Nanobody design against an Aerococcus YozE protein

The target was a YozE SAM-like domain-containing protein from Aerococcus, possibly just one domain of it. All structures and binding effects described here were computed, and none was measured.

Target sequence: MSLSFYRYVERFRGRGSLESDQKEAFADLVYRDLDFPRDSKEFDEISRYIEGHSDYADYISCFDDLWQAYDYEQG

Starting nanobody sequence: QVQLVETGGGLVQAGGSLRLSCVASGGTSLIRIVGWFRQAPGKERDFVAGIIIKNGNPYYQDSVKGRFTISRDNAKNTVYLQMNSLKPEDTAVYYCKALVALSLSSRSFYDVWGRGTLVTVSS

The two are predicted to dock like this:
Amino acid sequence: MSLSFYRYVERFRGRGSLESDQKEAFADLVYRDLDFPRDSKEFDEISRYIEGHSDYADYISCFDDLWQAYDYEQG
Amino acid sequence: QVQLVETGGGLVQAGGSLRLSCVASGGTSLIRIVGWFRQAPGKERDFVAGIIIKNGNPYYQDSVKGRFTISRDNAKNTVYLQMNSLKPEDTAVYYCKALVALSLSSRSFYDVWGRGTLVTVSS
Repeated sequence: MSLSFYRYVERFRGRGSLESDQKEAFADLVYRDLDFPRDSKEFDEISRYIEGHSDYADYISCFDDLWQAYDYEQG
Repeated sequence: QVQLVETGGGLVQAGGSLRLSCVASGGTSLIRIVGWFRQAPGKERDFVAGIIIKNGNPYYQDSVKGRFTISRDNAKNTVYLQMNSLKPEDTAVYYCKALVALSLSSRSFYDVWGRGTLVTVSS
């Protein structure tokens, strides 16, 4: 049993926070991004996508943390 | 080689609290995440909580949010799981797990597991 990275990140959406919670902001950006690889479980595919899209530039560290958490939970 | 030892399991009444400890030794600078999984009889081993060692950012299974708190003490190479408002459904063997990098610069990881500690919650 495993989730795609998109579905894992979905859990952090929609908190209505006024804080700069980077996890929530990243999750909302991914949700709005219709081109995001939503079925992917592959680090290289998702990392390459994120590195190639400037909208994600402020979220690289957040992505690395979330990927590690995803890998930890699914492994 | 990284080794993990869990302590703090035991018998507690519903509504009670326990604190689990996971002490890491060997190669601890390569540890990226430490946390807890649990396995009830006849069930799969399920994620409970994890913490990113370098920044302390915690992650929880939805069913334990608000009841369990994971924390770290990097000076002691120890991760704690504070379990409050315990329910009989929390009865399981709790395993500490570490995600360990192959080298300081590596994006490749391997898992290390502890032996587990039994938590029994009676009604």

The site was mostly helical, comprising much of the target's stretch from Asp64 to Glu73 together with Tyr8, Phe12, Lys23 and Phe43, plus Arg15 and Gly75 in loops. Numbering runs sequentially along each chain rather than by an antibody scheme.

The starting nanobody surrounded target Tyr72 with Ile33 and Gly35 of CDR1, framework Phe37 and Phe47, and Lys97 and Leu99 of CDR3. Its CDR2 met target Phe12, Lys23, Asp65, Leu66 and Ala69, while Arg107 of CDR3 reached target Phe43 and Asp64. This design was the first lead, and each round changed whichever binder was the current lead.

Round 1. With aspartate in place of Asn55, lysine in place of Arg107 and serine in place of Phe109, the binder was predicted to bind far less tightly. No reliable pose emerged, and the lead stayed. Asn55 had hydrogen-bonded to target Asp65, which an aspartate might repel. Arg107 had formed a salt bridge with target Asp64, and Phe109 had only grazed the target. The loss could not be assigned to one change.

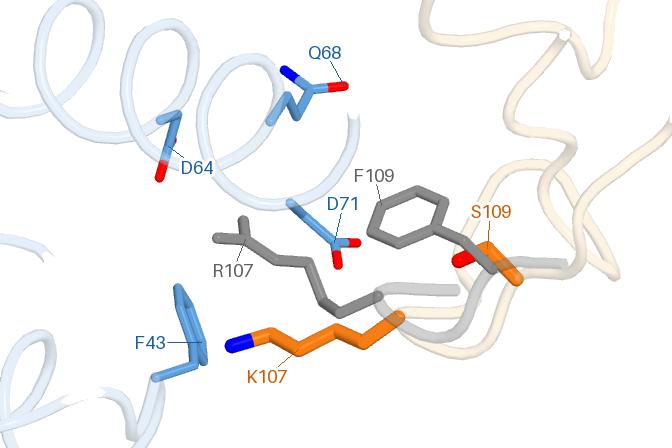
Lysine at 107 and serine at 109 overlaid on the earlier pose near target Phe43, Asp64, Gln68 and Asp71, with old side chains gray, new ones orange and target residues blue. Only one of the repeated predictions is pictured each time, with dashes for its possible hydrogen bonds; only those that persist from model to model count as bonds in the text.

Round 2. Given glutamine in place of Arg107, tyrosine in place of Phe109 and serine in place of Asp111, the binder bound about as strongly as before in the model. Gln107 still rested on target Phe43 but lost the salt bridge, while Tyr109 gained a hydrogen bond to target Gln68. Ser111 lost a faint contact with target Gly75. Gains and losses may have cancelled, and the current lead was kept.

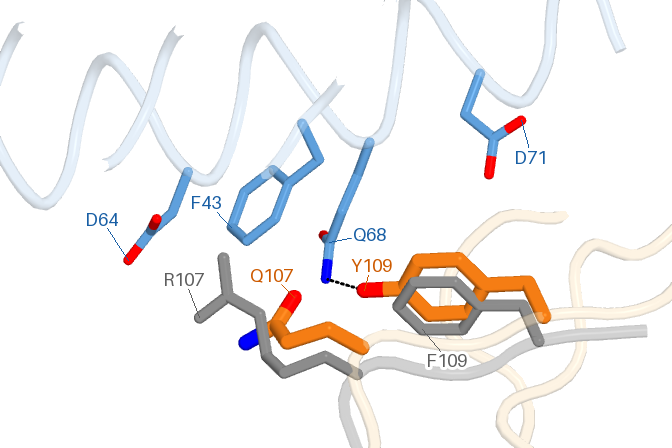
Glutamine at 107 and tyrosine at 109 near target Phe43, Asp64, Gln68 and Asp71.

Round 3. The variant with leucine in place of Arg32, proline in place of Ala98 and tryptophan in place of Leu99 was predicted to lose much of its affinity. It had no dependable pose and was dropped. Arg32 had brushed target Gln68, while Ala98 had skimmed target Tyr72 and Leu99 had packed against it. Proline might have distorted the base of CDR3, or tryptophan crowded the tyrosine.

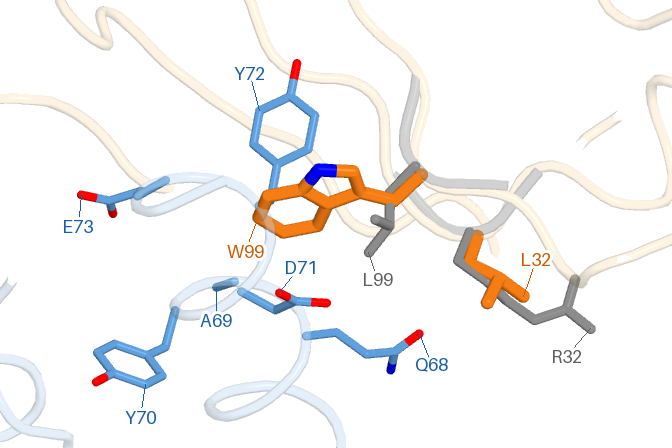
Tryptophan at 99 and leucine at 32 overlaid on the earlier pose near target Gln68, Asp71 and Tyr72.

Round 4. When tryptophan went in place of Gly35, tyrosine in place of Ile52 and leucine in place of Ala98, computed binding weakened sharply. The complex could not be modelled reliably, so the lead stood. Gly35 had hydrogen-bonded through its backbone to target Tyr72, Ala98 had lain near that ring, and Ile52 had leaned on target Asp65. Every change added bulk, perhaps more than the interface could hold.

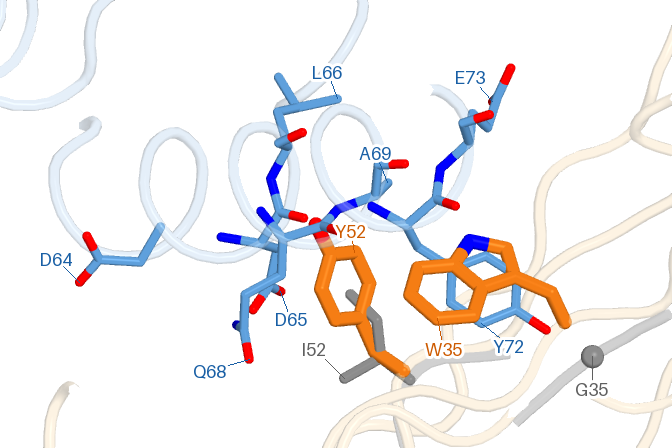
Tyrosine at 52 and tryptophan at 35 overlaid on the earlier pose near target Asp65, Ala69 and Tyr72.

Round 5. Glycine was tried in place of Leu99, and binding rose, per the model. This became the current lead. The leucine's packing against target Tyr72 dwindled to a faint touch. Binder Phe109 now lay against target Gln68, and Ile33 drew away from that residue. CDR3 may have resettled, but the contacts did not clearly explain the gain.

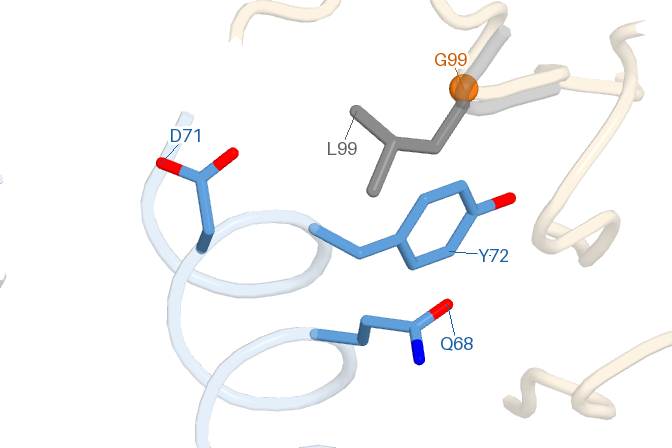
Glycine at 99 near target Gln68, Asp71 and Tyr72.

Round 6. With valine in place of Ile33, methionine in place of Gly35 and glutamate in place of Pro58, the binder was expected to bind far worse. No credible pose was found, and the changes were discarded. Ile33 and Gly35 had both met target Tyr72, while Pro58 in CDR2 had only grazed target Lys23. A side chain at 35 might again have obstructed the tyrosine, though this was not isolated.

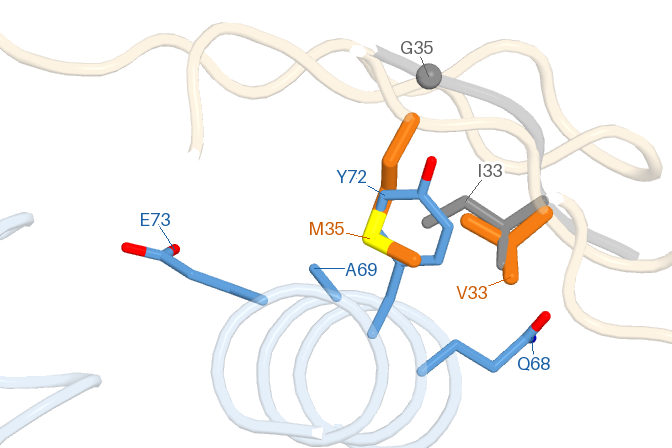
Valine at 33 and methionine at 35 overlaid on the earlier pose near target Gln68, Ala69, Tyr72 and Glu73.

Round 7. With valine alone in place of Ile33, the binder was predicted to bind less tightly, and the lead held. Both residues packed against target Tyr72. Valine is one carbon smaller and perhaps filled the space less well in this particular lead, but the contacts showed no difference.

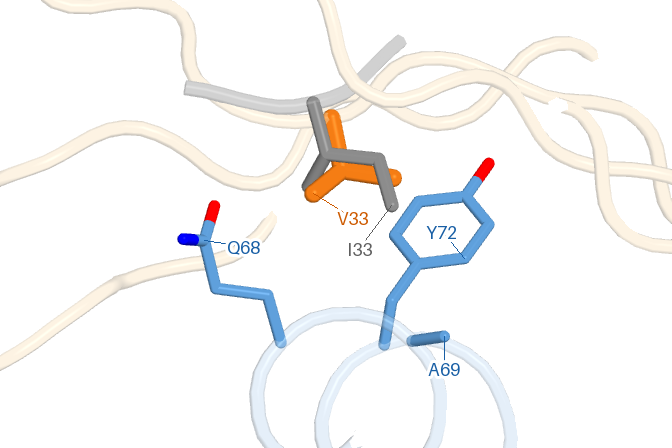
Valine at 33 near target Gln68, Ala69 and Tyr72.

Round 8. Given proline in place of Gly50, isoleucine in place of Tyr59 and glutamine in place of Arg107, the binder bound far more weakly in the model. It lacked a reliable pose and was set aside. Tyr59 had covered target Phe12, Lys23, Leu66 and Ala69, a largely nonpolar patch that isoleucine might not span. Proline could also have strained position 50, near target Tyr72. Gln107, facing target Phe43, had been tolerated in round 2 and seemed a less likely cause.

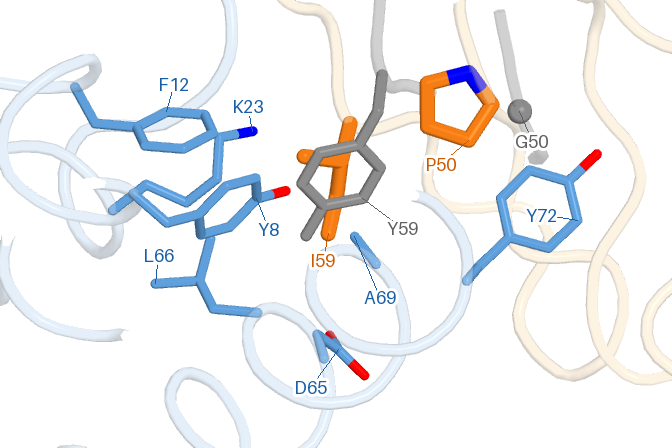
Isoleucine at 59 and proline at 50 near target Phe12, Lys23, Leu66, Ala69 and Tyr72.

Round 9. The variant with glutamine in place of Gly35, leucine in place of Asn55 and lysine in place of Arg107 was predicted to suffer a large loss of affinity. No trustworthy complex formed, and the lead stayed. Leucine could not supply Asn55's hydrogen bond to target Asp65, and glutamine again put bulk beside target Tyr72. Arg107 had been resting on target Phe43, without its earlier salt bridge. Any of the changes could have contributed.

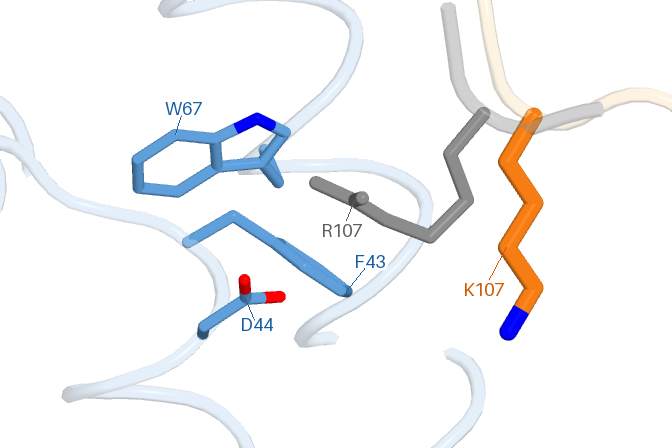
Lysine at 107 overlaid on the earlier pose near target Phe43, Asp44 and Trp67.

Round 10. When aspartate went in place of Asn57, asparagine in place of Tyr59 and isoleucine in place of Lys97, computed binding weakened greatly. The pose became uncertain, and the variant was dropped. It gave up the Tyr59 ring over target Phe12 and put an acid near target Asp65. It also replaced Lys97, which had packed against target Tyr72 and hydrogen-bonded with it, including to its backbone. These possible costs could not be separated.

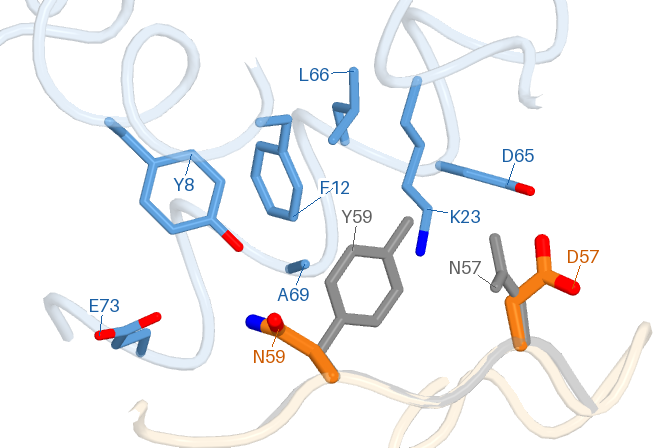
Asparagine at 59 and aspartate at 57 overlaid on the earlier pose near target Phe12, Lys23, Asp65 and Leu66.

Round 11. Threonine was tried in place of Val34, leucine in place of Gly99 and tryptophan in place of Arg107, and modelled binding rose greatly. All were carried into the new lead. Where arginine had met only target Phe43, Trp107 also lay against target Asp64, Trp67 and Gln68, a partly aromatic surface suited to a broad ring. The restored Leu99 packed against target Gln68 and Tyr72, while Thr34, like valine, just brushed Tyr72. Binder Arg32 gained a hydrogen bond and packing with target Gln68, and Ile33 returned to it as Phe109 withdrew. Tryptophan was an appealing explanation, especially as removing Leu99 had earlier helped, but it was never tested alone.

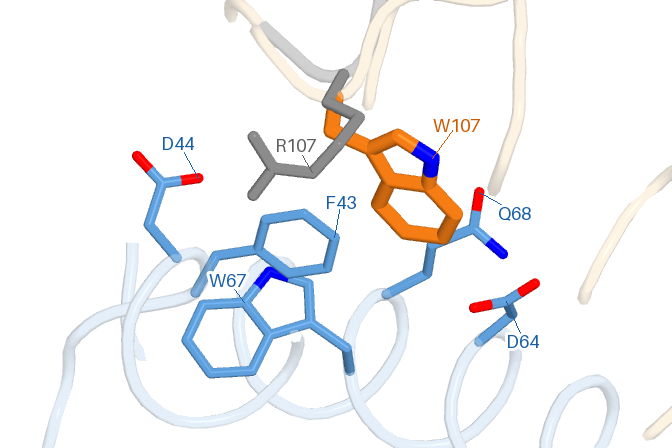
Tryptophan at 107 near target Phe43, Asp64, Trp67 and Gln68.

Round 12. With glycine in place of Ala98, the binder was expected to bind far worse. It lost any reliable pose, and the lead stood. Ala98 had scarcely met target Tyr72, so lost contact could hardly explain this. Proline and leucine here had also accompanied large losses, suggesting that alanine supported the shape of CDR3's base.

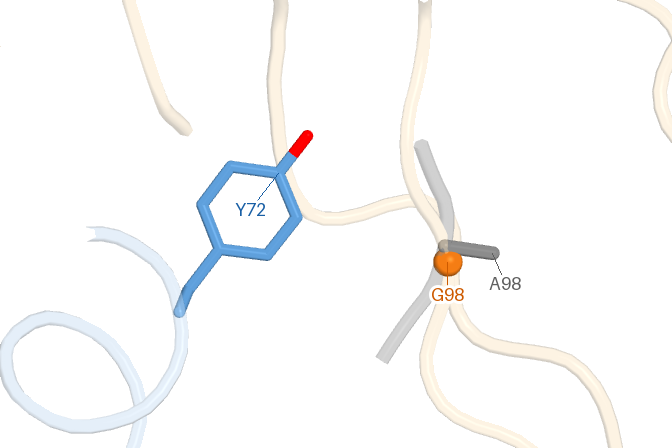
Glycine at 98 overlaid on the earlier pose near target Tyr72.

Round 13. With aspartate in place of Ser29, valine in place of Ile33 and serine in place of Asp111, the binder was predicted to bind more tightly and became the current lead. Val33 kept isoleucine's packing against target Gln68 and Tyr72. Position 29 made no lasting contact before or after, and Ser111 lost a faint one with target Gly75. The contacts left the gain unexplained. Since valine alone had hurt in round 7, its effect may have depended on the surrounding sequence.

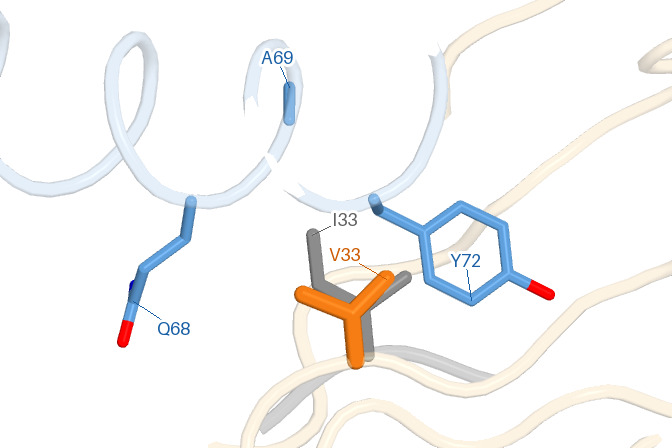
Valine at 33 beside target Gln68, Ala69 and Tyr72.

Round 14. Given asparagine in place of Phe109, the binder bound more weakly in the model, and the lead was kept. The ring's packing against target Asp71 gave way to a hydrogen bond with it. Binder Arg32 lost its hydrogen bond to target Gln68, and Leu99 lost its packing there. A large ring at 109 may have helped hold these neighbours in place.

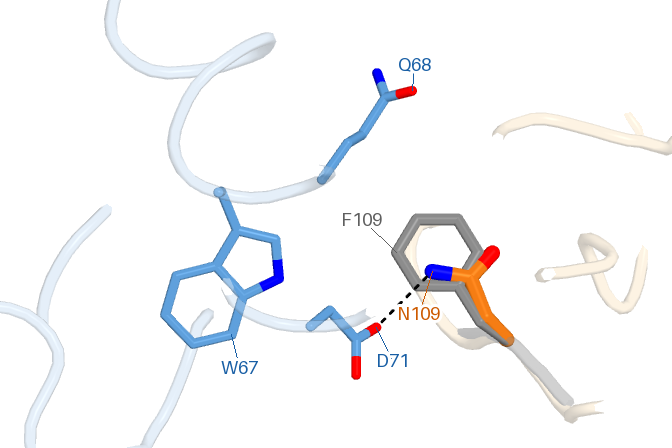
Asparagine at 109 near target Trp67, Gln68 and Asp71.

Round 15. The variant with threonine in place of Val33 was predicted to lose affinity and was not kept. Threonine still met target Tyr72 but no longer packed against target Gln68, and binder Arg32 and Leu99 also lost their hold on Gln68. Threonine is close to valine in shape, so its hydroxyl probably suited this packed spot less well than a methyl group.

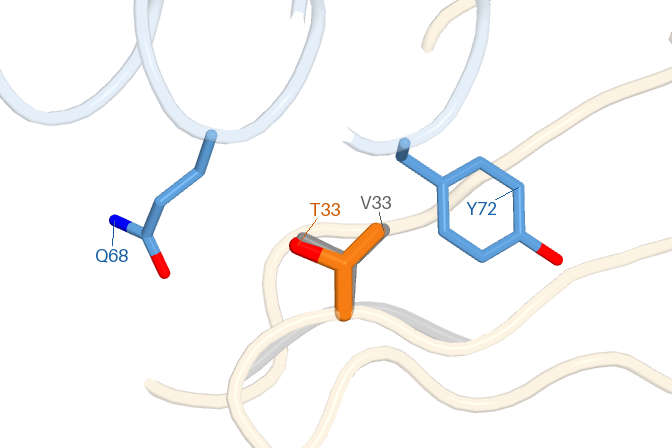
Threonine at 33 near target Gln68 and Tyr72.

Round 16. When glycine went in place of Arg32, computed binding weakened, leaving the lead unchanged. Arginine had hydrogen-bonded to target Gln68 and packed against it, whereas glycine only grazed it. Binder Phe109 gained contact with Gln68, apparently too little to compensate.

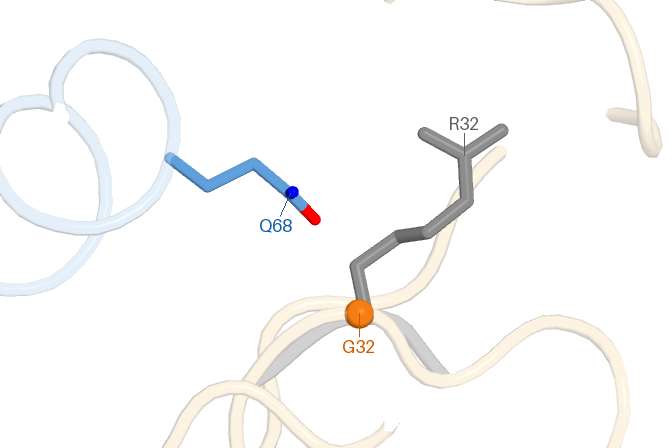
Glycine at 32 near target Gln68.

The best design was the lead from round 13, predicted to bind far better than the start and with a confidently modelled interface. It differed from the start by Asp29, Val33, Thr34, Trp107 and Ser111.

Final nanobody sequence: QVQLVETGGGLVQAGGSLRLSCVASGGTDLIRVTGWFRQAPGKERDFVAGIIIKNGNPYYQDSVKGRFTISRDNAKNTVYLQMNSLKPEDTAVYYCKALVALSLSSWSFYSVWGRGTLVTVSS

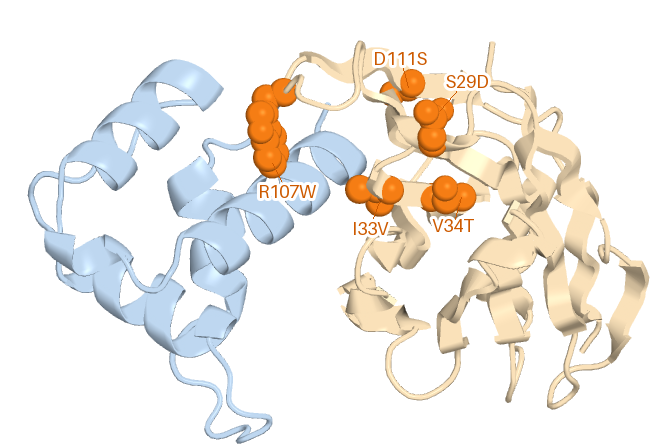
The whole final complex, with the target pale blue, the binder pale orange and side chains that differ from the start as orange spheres.

The predictions favored a binder that enclosed target Tyr72, using nonpolar side chains at 33 and 99, the framework rings Phe37 and Phe47, Lys97, and backbone hydrogen bonds from Gly35 and Trp36. At target Gln68 they favored a long hydrogen-bond donor at 32, backed by valine or isoleucine at 33. Leu99 joined that cluster in the later leads, although glycine had done better earlier. The best design also placed tryptophan at 107 over target Phe43 and Trp67, phenylalanine at 109 against target Asp71, tyrosine at 59 over target Phe12, Lys23 and Ala69, and neutral amides at 55 and 57 beside target Asp65. The original salt bridge to target Asp64 appeared dispensable. Binder Lys65 remained near the like charge of target Arg15, a possible cost that went untested.

Single changes argued against glycine at 98 or 32, threonine at 33 and asparagine at 109. The predictions also disfavored side chains at 35, loss of the ring at 59, replacement of Asn55 or Lys97, and proline at 50 or 98, but those warnings were less certain because each came with other changes.